# Mutating a minibinder against a DUF86 domain-containing protein

The target was a DUF86 domain-containing protein from the Parcubacteria group.

Target sequence: MKQNLFMKDDRVYLEHILEAIEKIEKYIKHADDFEDFLKKDMVADAVIRELEIIGEASNNISKKFQDENPDIPWRQIIGIRNTLIHEYFGVNKNVVWETCQYDLKPLKKIVKSLLE

Starting binder sequence: SLTPQELNLLQAKGNAIVRYINWLVRELEKVAAKGEKSEADREEIEELIEEIEELIEKLEEVAEKLGDSDEELREEIERKLKEFKEAVEEVKAQ

Backbone model:
């Protein structure tokens, strides 16, 4: 049946983003709060890795697809990895934690809508 | 009065909540602008308003805790709060 074939590669990247979000949701449940998150390096490292995957997959979404979906905040989504990096200290875990609390739910909703 | 860590966390939280409310308000305005609204649309509007109002309360708390420690961010948050509240009231008035 007819599908939007020129979006095939973009769909794969969107699926990767969704999978990464779902992994983060699972991982973050192992930290009770921010102070606990700071202590659990394995949880933090796993979350950070998945956020990097989200940023890279988002960066690979085609310009054509972005132009066809102008209501989506592409600059914010593609820049998620860059907001995590602190010049002198590497990854800012405060930003990582708050990104998980407030940015992933809207992104998940966006990605799920696009995959329908 | 705030430690550097506490300040950084509040700054990150405030910025993240503003982004989330921005998204929710955009979704709210899209559904509210429909000419003919289904029952599902009306339920979505109610749910969006409820979530926005809960987040507004959290953002107000962030602004209060920031106080003078980051006056520039606090003032930006207060400006955004006014915008968000006006957007919600506009939809409620329909």
């Amino acid at each position: 049946m007819k599908q939007n074939l020129f979006m095939k590669d973009d769909r794969v990247y969107l699926e990767h983003i969704l999978e990464a979000i779902e992994k983060i949701e699972k991982y973050i449940k192992h930290a009770d709060d921010f102070e606990d998150f700071l202590k659990k390096d394995m949880v933090a490292d796993a979350v950070i890795r998945e956020l990097e995957i989200i940023g890279e997959a988002s960066n690979n979404i085609s310009k054509k697809f972005q132009d066809e979906n102008p209501d989506i905040p592409w600059r914010q989504i593609i820049g998620i990895r860059n907001t995590l990096i602190h010049e002198y200290f590497g990854v800012n875990k405060n930003v990582v934690w708050e990104t998980c609390q407030y940015d992933l739910k809207p992104l998940k909703k966006i990605v799920k809508s696009l995959l329908e | 009065s705030l430690t550097p860590q506490e300040l950084n966390l509040l700054q990150a939280k405030g910025n993240a909540i503003v982004r989330y409310i921005n998204w929710l308000v955009r979704e709210l305005e899209k559904v509210a602008a429909k000419g003919e609204k289904s029952e599902a649309d009306r339920e979505e509007i109610e749910e969006l308003i409820e979530e926005i109002e809960e987040l507004i309360e959290k953002l107000e708390e962030v602004a209060e805790k920031l106080g003078d420690s980051d006056e520039e961010l606090r003032e930006e948050i207060e400006r955004k709060l006014k915008e968000f509240k006006e957007a919600v009231e506009e939809v409620k008035a329909q």

All structures and effects on binding described here were computed, not measured.

## Round 1: Asn8

Aspartate in place of the binder's Asn8 was predicted to be tolerated. On the first helix, the asparagine had only grazed target Asn94, whereas the aspartate packed against it and formed hydrogen bonds to target Asn92 and Asn94. A carboxylate readily accepts such bonds from amides, but the extra contacts brought no clear gain, and the starting sequence remained the working design.

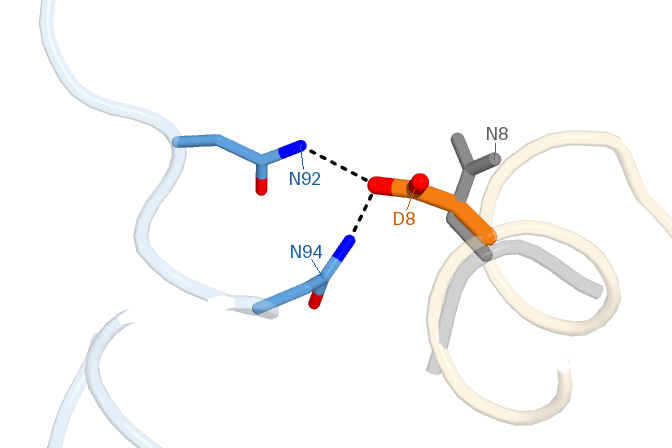
Aspartate in place of Asn8 near target Asn92 and Asn94, with the old side chain gray, the new one orange and target residues blue. In every panel, a dashed line is a polar contact in that particular model; the description keeps to bonds found in a majority of the models.

## Round 2: Arg26

With glutamine in place of Arg26, farther along the first helix, predicted binding was essentially unchanged. The arginine's hydrogen bond to the backbone of target Asp71, a loop residue, disappeared, as did the packing of binder Trp23 against target Ile110. The shorter glutamine found no lasting partner, which suggested that both contacts were dispensable. Arg26 stayed.

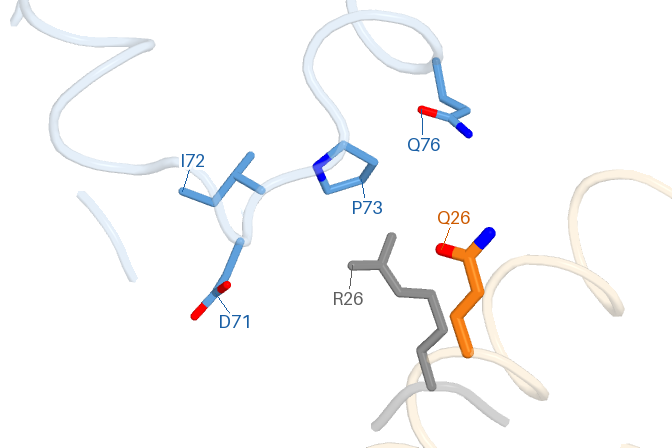
Glutamine in place of Arg26, with target Asp71, Ile72, Pro73 and Gln76.

## Round 3: Lys30

Arginine in place of Lys30 left predicted binding about where it was. The lysine, late in the first helix, had only brushed target Asp71, and the arginine made no stable contact with the target. Exchanging one positive side chain for another at the rim apparently mattered little, and the mutation was not adopted.

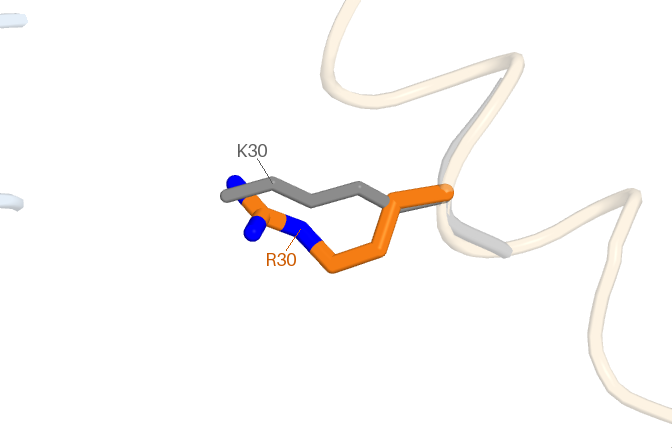
Arginine in place of Lys30, with the old binder laid onto the new pose.

## Round 4: Phe84

Predicted binding became stronger with tryptophan in place of Phe84. Neither residue, on the third helix, made steady contact with the target. Elsewhere, binder Lys13 gained a salt bridge to target Glu98, while binder Trp23 stopped packing against target Ile110. The larger ring may have adjusted how the binder's helices sat together, though no direct contact explained the gain. Trp84 entered the working design.

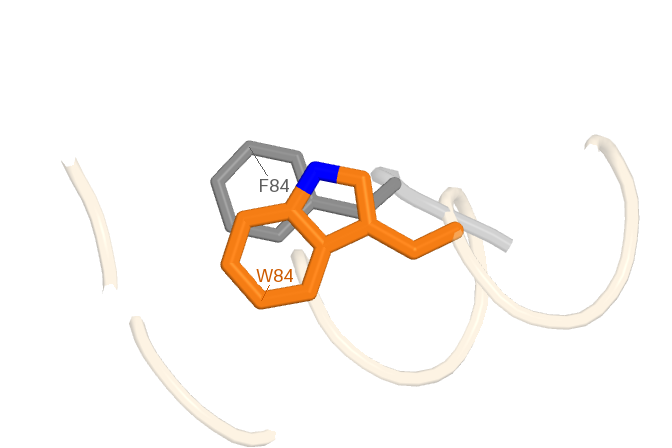
Tryptophan in place of Phe84, with no target residue close enough to be drawn.

## Round 5: Lys13

Arginine in place of Lys13, on the first helix, was predicted to be damaging. Like the lysine, it packed against target Glu98 and formed a salt bridge with it, so the contacts did not account for the decline. Its broad, flat guanidinium group may have fitted less comfortably than lysine's compact amine. The working design kept Lys13.

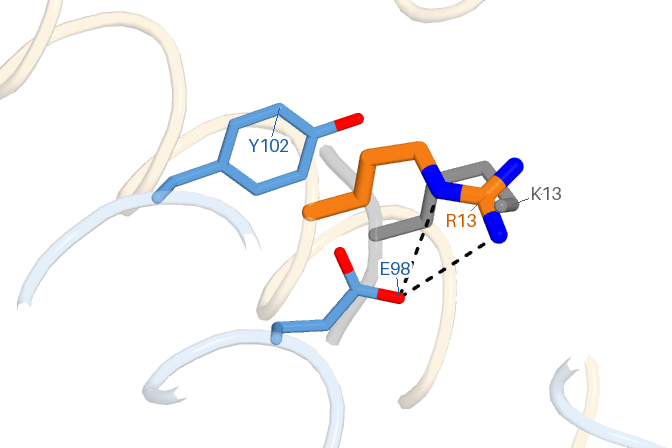
Arginine in place of Lys13, with target Glu98 and Tyr102.

## Round 6: Lys30

Aspartate in place of Lys30 gave weaker predicted binding and was set aside. The faint contact with target Asp71 vanished, along with the more distant hydrogen bond from binder Asn8 to target Asn92 and salt bridge from binder Lys13 to target Glu98. Since arginine had been tolerated here without a stable contact, the likelier problem was a negative charge near the acidic Asp71.

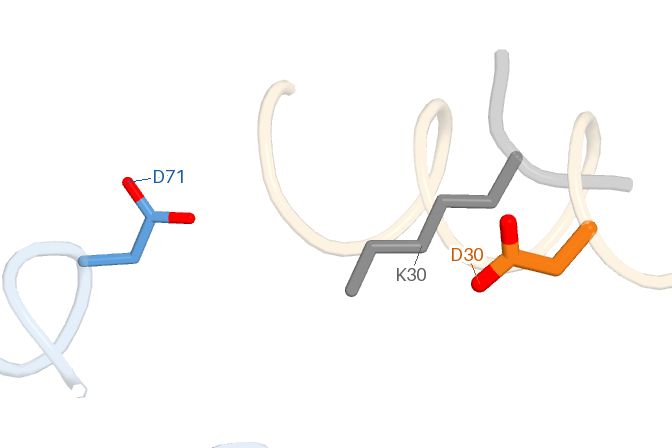
Aspartate in place of Lys30, with target Asp71.

## Round 7: Trp23

With arginine in place of Trp23, predicted binding was far weaker. The tryptophan, on the first helix, had rested against target Pro106 and Lys109, and the variant could not be placed on the target with confidence. A broad aromatic face suits a proline ring and the hydrocarbon stem of a lysine. A flexible, positive side chain was probably a poor substitute, so Trp23 was retained.

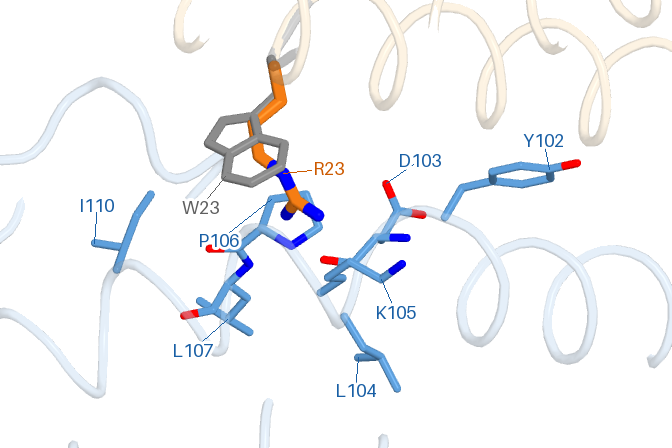
Arginine in place of Trp23, laid onto the earlier design's pose, with target residues Tyr102 through Leu107 and Ile110.

## Round 8: Leu55

Valine in place of Leu55, on the second helix, was predicted to be advantageous. Both side chains made only glancing contact with target Tyr102, leaving the improvement unexplained by the contacts. The smaller valine may have eased packing beside that ring or within the binder. Val55 joined Trp84 in the working design.

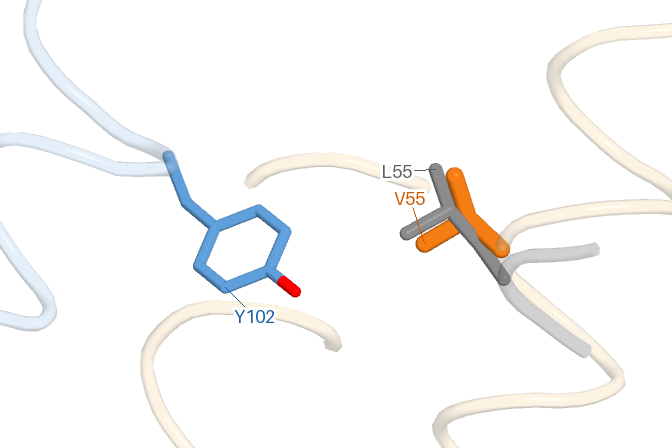
Valine in place of Leu55, with target Tyr102.

## Round 9: Trp23

Isoleucine in place of Trp23 was predicted to be severely damaging. Where the tryptophan had packed against target Pro106 and Lys109, this variant yielded no reliable binding arrangement. Isoleucine is hydrophobic and uncharged, so arginine's charge could not be the whole story at this position. Both replacements lacked the wide, flat ring system, which seemed to be the important feature. Trp23 stayed.

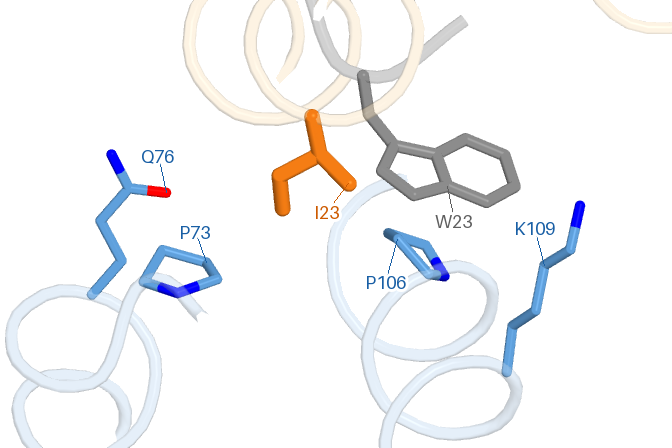
Isoleucine in place of Trp23, with target Pro73, Gln76, Pro106 and Lys109.

## Round 10: Lys13

Putting valine in place of Lys13 made predicted binding much weaker. The lysine had both lain against target Glu98 and paired with its charge, and with valine the binder's position became uncertain. Short, branched and neutral, valine could offer neither the same reach nor a salt bridge. The mutation was dropped.

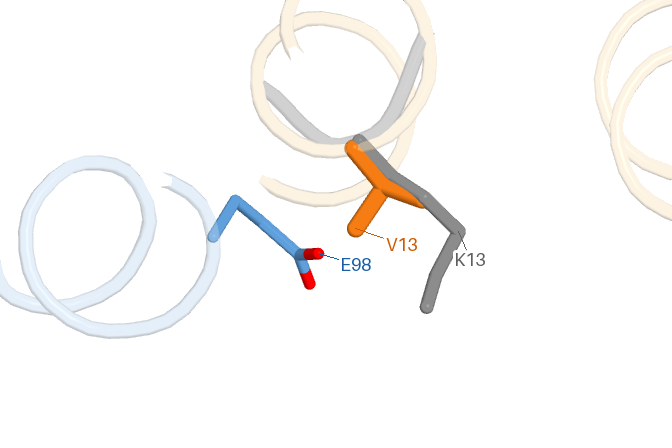
Valine in place of Lys13, laid onto the earlier design's pose, with target Glu98.

## Round 11: Lys13

Serine in place of Lys13 was predicted to be highly damaging. A hydrogen bond to target Glu98 replaced the packing and salt bridge, and the binder shifted. Binder Asn8 lost its hydrogen bond to target Asn92, while binder Ala12 and Ala16 stopped packing against target Asn94 and Glu98, respectively. Taken together, the substitutions suggested a need for length and positive charge, best supplied in lysine's shape. Lys13 was kept.

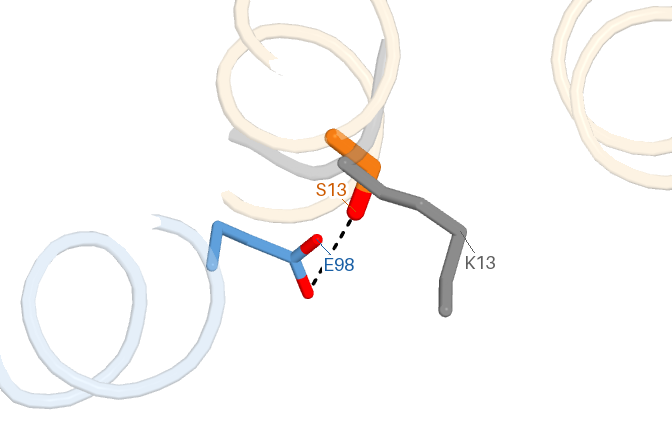
Serine in place of Lys13, with target Glu98.

## Round 12: Glu44

Aspartate in place of Glu44, on the second helix, was predicted to be tolerated. The glutamate had just reached target Lys109, and the aspartate, one carbon shorter, made no persistent contact. Despite the opposite charges, that marginal encounter apparently contributed little. The working design did not change.

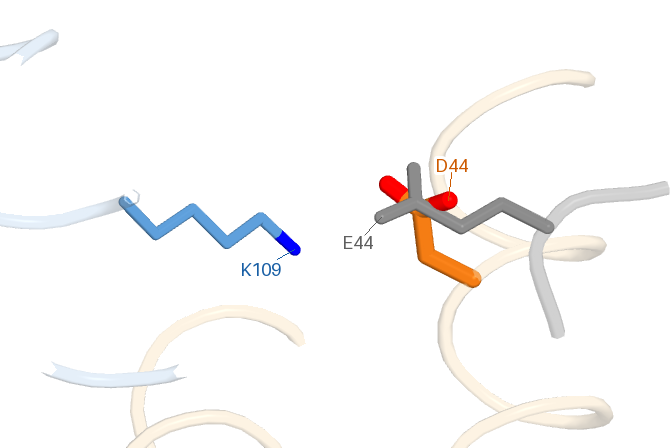
Aspartate in place of Glu44, with target Lys109.

## Round 13: Trp23

Arginine in place of Trp23, now in a binder carrying Val55, again gave far weaker predicted binding. No dependable model of the complex emerged once the ring that covered target Pro106 and Lys109 was gone. The change on the second helix had evidently not made the tryptophan expendable, and it remained.

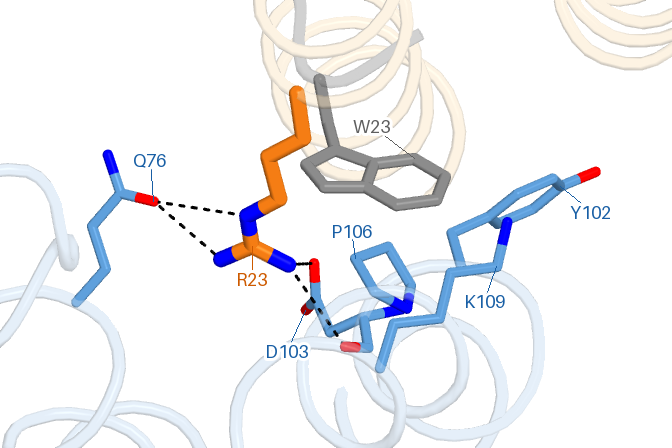
Arginine in place of Trp23, with target Gln76, Tyr102, Asp103, Pro106 and Lys109.

## Round 14: Ala16

Predicted binding was weaker with glutamine in place of Ala16, in the middle of the first helix. The glutamine kept alanine's packing against target Glu98 and Tyr102 and added packing and a hydrogen bond with target Asp103. However, the binder moved. Its Trp23 picked up target Lys105, but its Asn8 lost hydrogen bonds to target Asn92 and Asn94, and its Leu9 left target Phe34. The added bulk probably pushed the helix out of its close fit, so Ala16 was retained.

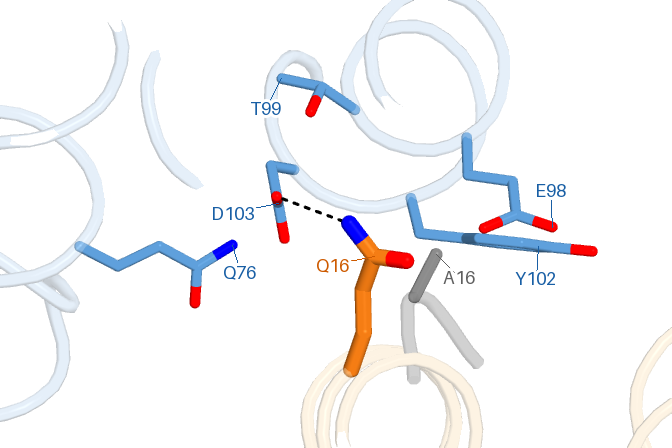
Glutamine in place of Ala16, with target Gln76, Glu98, Thr99, Tyr102 and Asp103.

## Round 15: Arg19

Proline in place of Arg19 was predicted to be very damaging. The arginine had formed a salt bridge with target Asp103, and the variant had no trustworthy placement on the target. Proline removed the charge and, lacking a backbone amide hydrogen, may also have disrupted the first helix. This round could not separate the two effects, and Arg19 stayed.

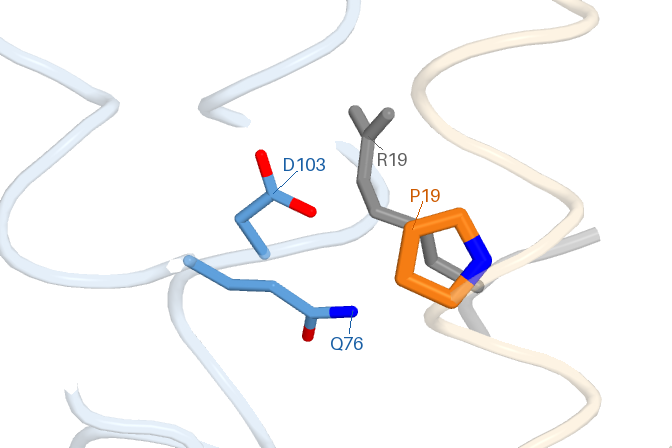
Proline in place of Arg19, with target Gln76 and Asp103.

## Round 16: Leu9

Alanine in place of Leu9, early in the first helix, produced stronger predicted binding. The leucine had packed against target Phe34 and Asn94, whereas alanine only skimmed Asn94. The hydrogen bond from binder Asn8 to target Asn94 and a salt bridge from binder Glu27 to target Lys109 also disappeared. These losses did not explain the gain, although a small, helix-favoring residue may have relieved crowding. Ala9 was carried into the working design.

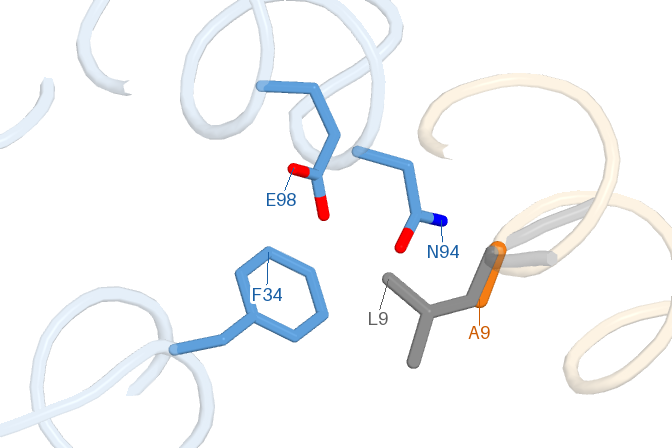
Alanine in place of Leu9, with target Phe34, Asn94 and Glu98.

## Round 17: Tyr20

With leucine in place of Tyr20, on the first helix, predicted binding was much weaker. Leucine still packed against target Tyr102 and Pro106. Binder Glu51 gained a salt bridge to target Lys105, but binder Lys13 lost its bridge to target Glu98. An aromatic side chain probably matched the two target rings better and helped hold the helix in position. The working design kept Tyr20.

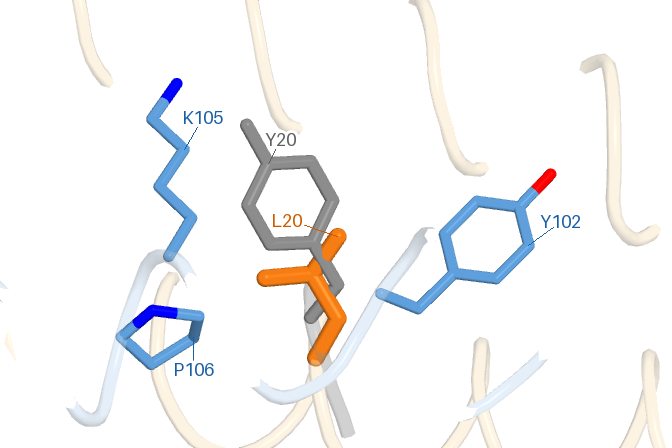
Leucine in place of Tyr20, with target Tyr102, Lys105 and Pro106.

## Round 18: Arg19

Asparagine in place of Arg19 was predicted to be strongly damaging and was not adopted. The arginine had packed against target Gln76 and formed a salt bridge with target Asp103, while the asparagine scarcely reached either. The bridge from binder Lys13 to target Glu98 was lost as well. Together with the proline result, this pointed to arginine's length and charge, although both replacements also suit helices poorly.

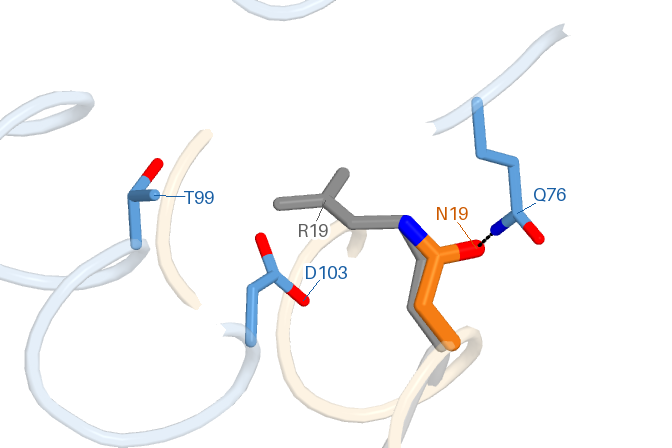
Asparagine in place of Arg19, with target Gln76, Thr99 and Asp103.

## The final design and what the target favors

The best design was the one from round 16, with tryptophan in place of Phe84, valine in place of Leu55 and alanine in place of Leu9. Its predicted binding was far stronger than that of the starting design, and its interface was modelled with confidence.

Final binder sequence: SLTPQELNALQAKGNAIVRYINWLVRELEKVAAKGEKSEADREEIEELIEEIEEVIEKLEEVAEKLGDSDEELREEIERKLKEWKEAVEEVKAQ

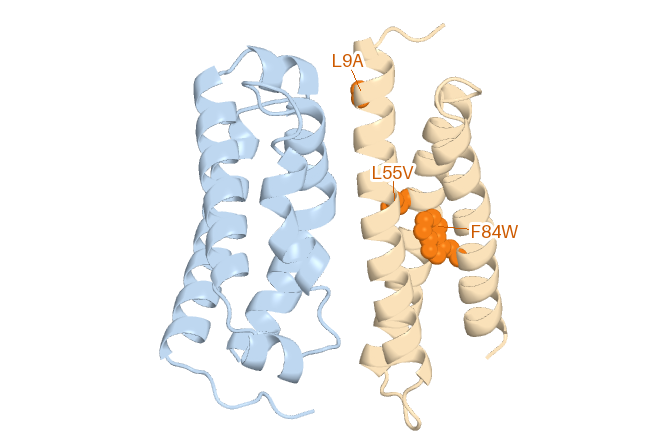
The whole final complex, with the target pale blue, the binder pale orange and the side chains that differ from the start as orange spheres.

The predictions favored an interface carried by the binder's first helix, with long, positive side chains facing the target's acids: Lys13 for target Glu98 and Arg19 for target Asp103. They also favored aromatic rings, with binder Tyr20 against target Tyr102 and Pro106, and binder Trp23 against target Pro106 and Lys109.

Around these, the small binder Ala16 fitted against target Glu98 and Tyr102 and fared better than glutamine. Binder Asn8 hydrogen-bonded to target Asn92, and aspartate was tolerated in its place. Binder Ala12 packed against target Asn94 and Val95, and binder Ile17 against target Tyr102, though neither was varied. The gains came from smaller side chains at binder positions 9 and 55 and a larger ring at 84, none of which added a direct contact, while conservative changes at 26, 30 and 44 mattered little.

The predictions argued against removing the binder's rings at 20 and 23, shortening or neutralizing 13 and 19, or even exchanging Lys13 for arginine. They also disfavored added bulk at 16, proline within the contacting helix, and an acid at 30, near target Asp71.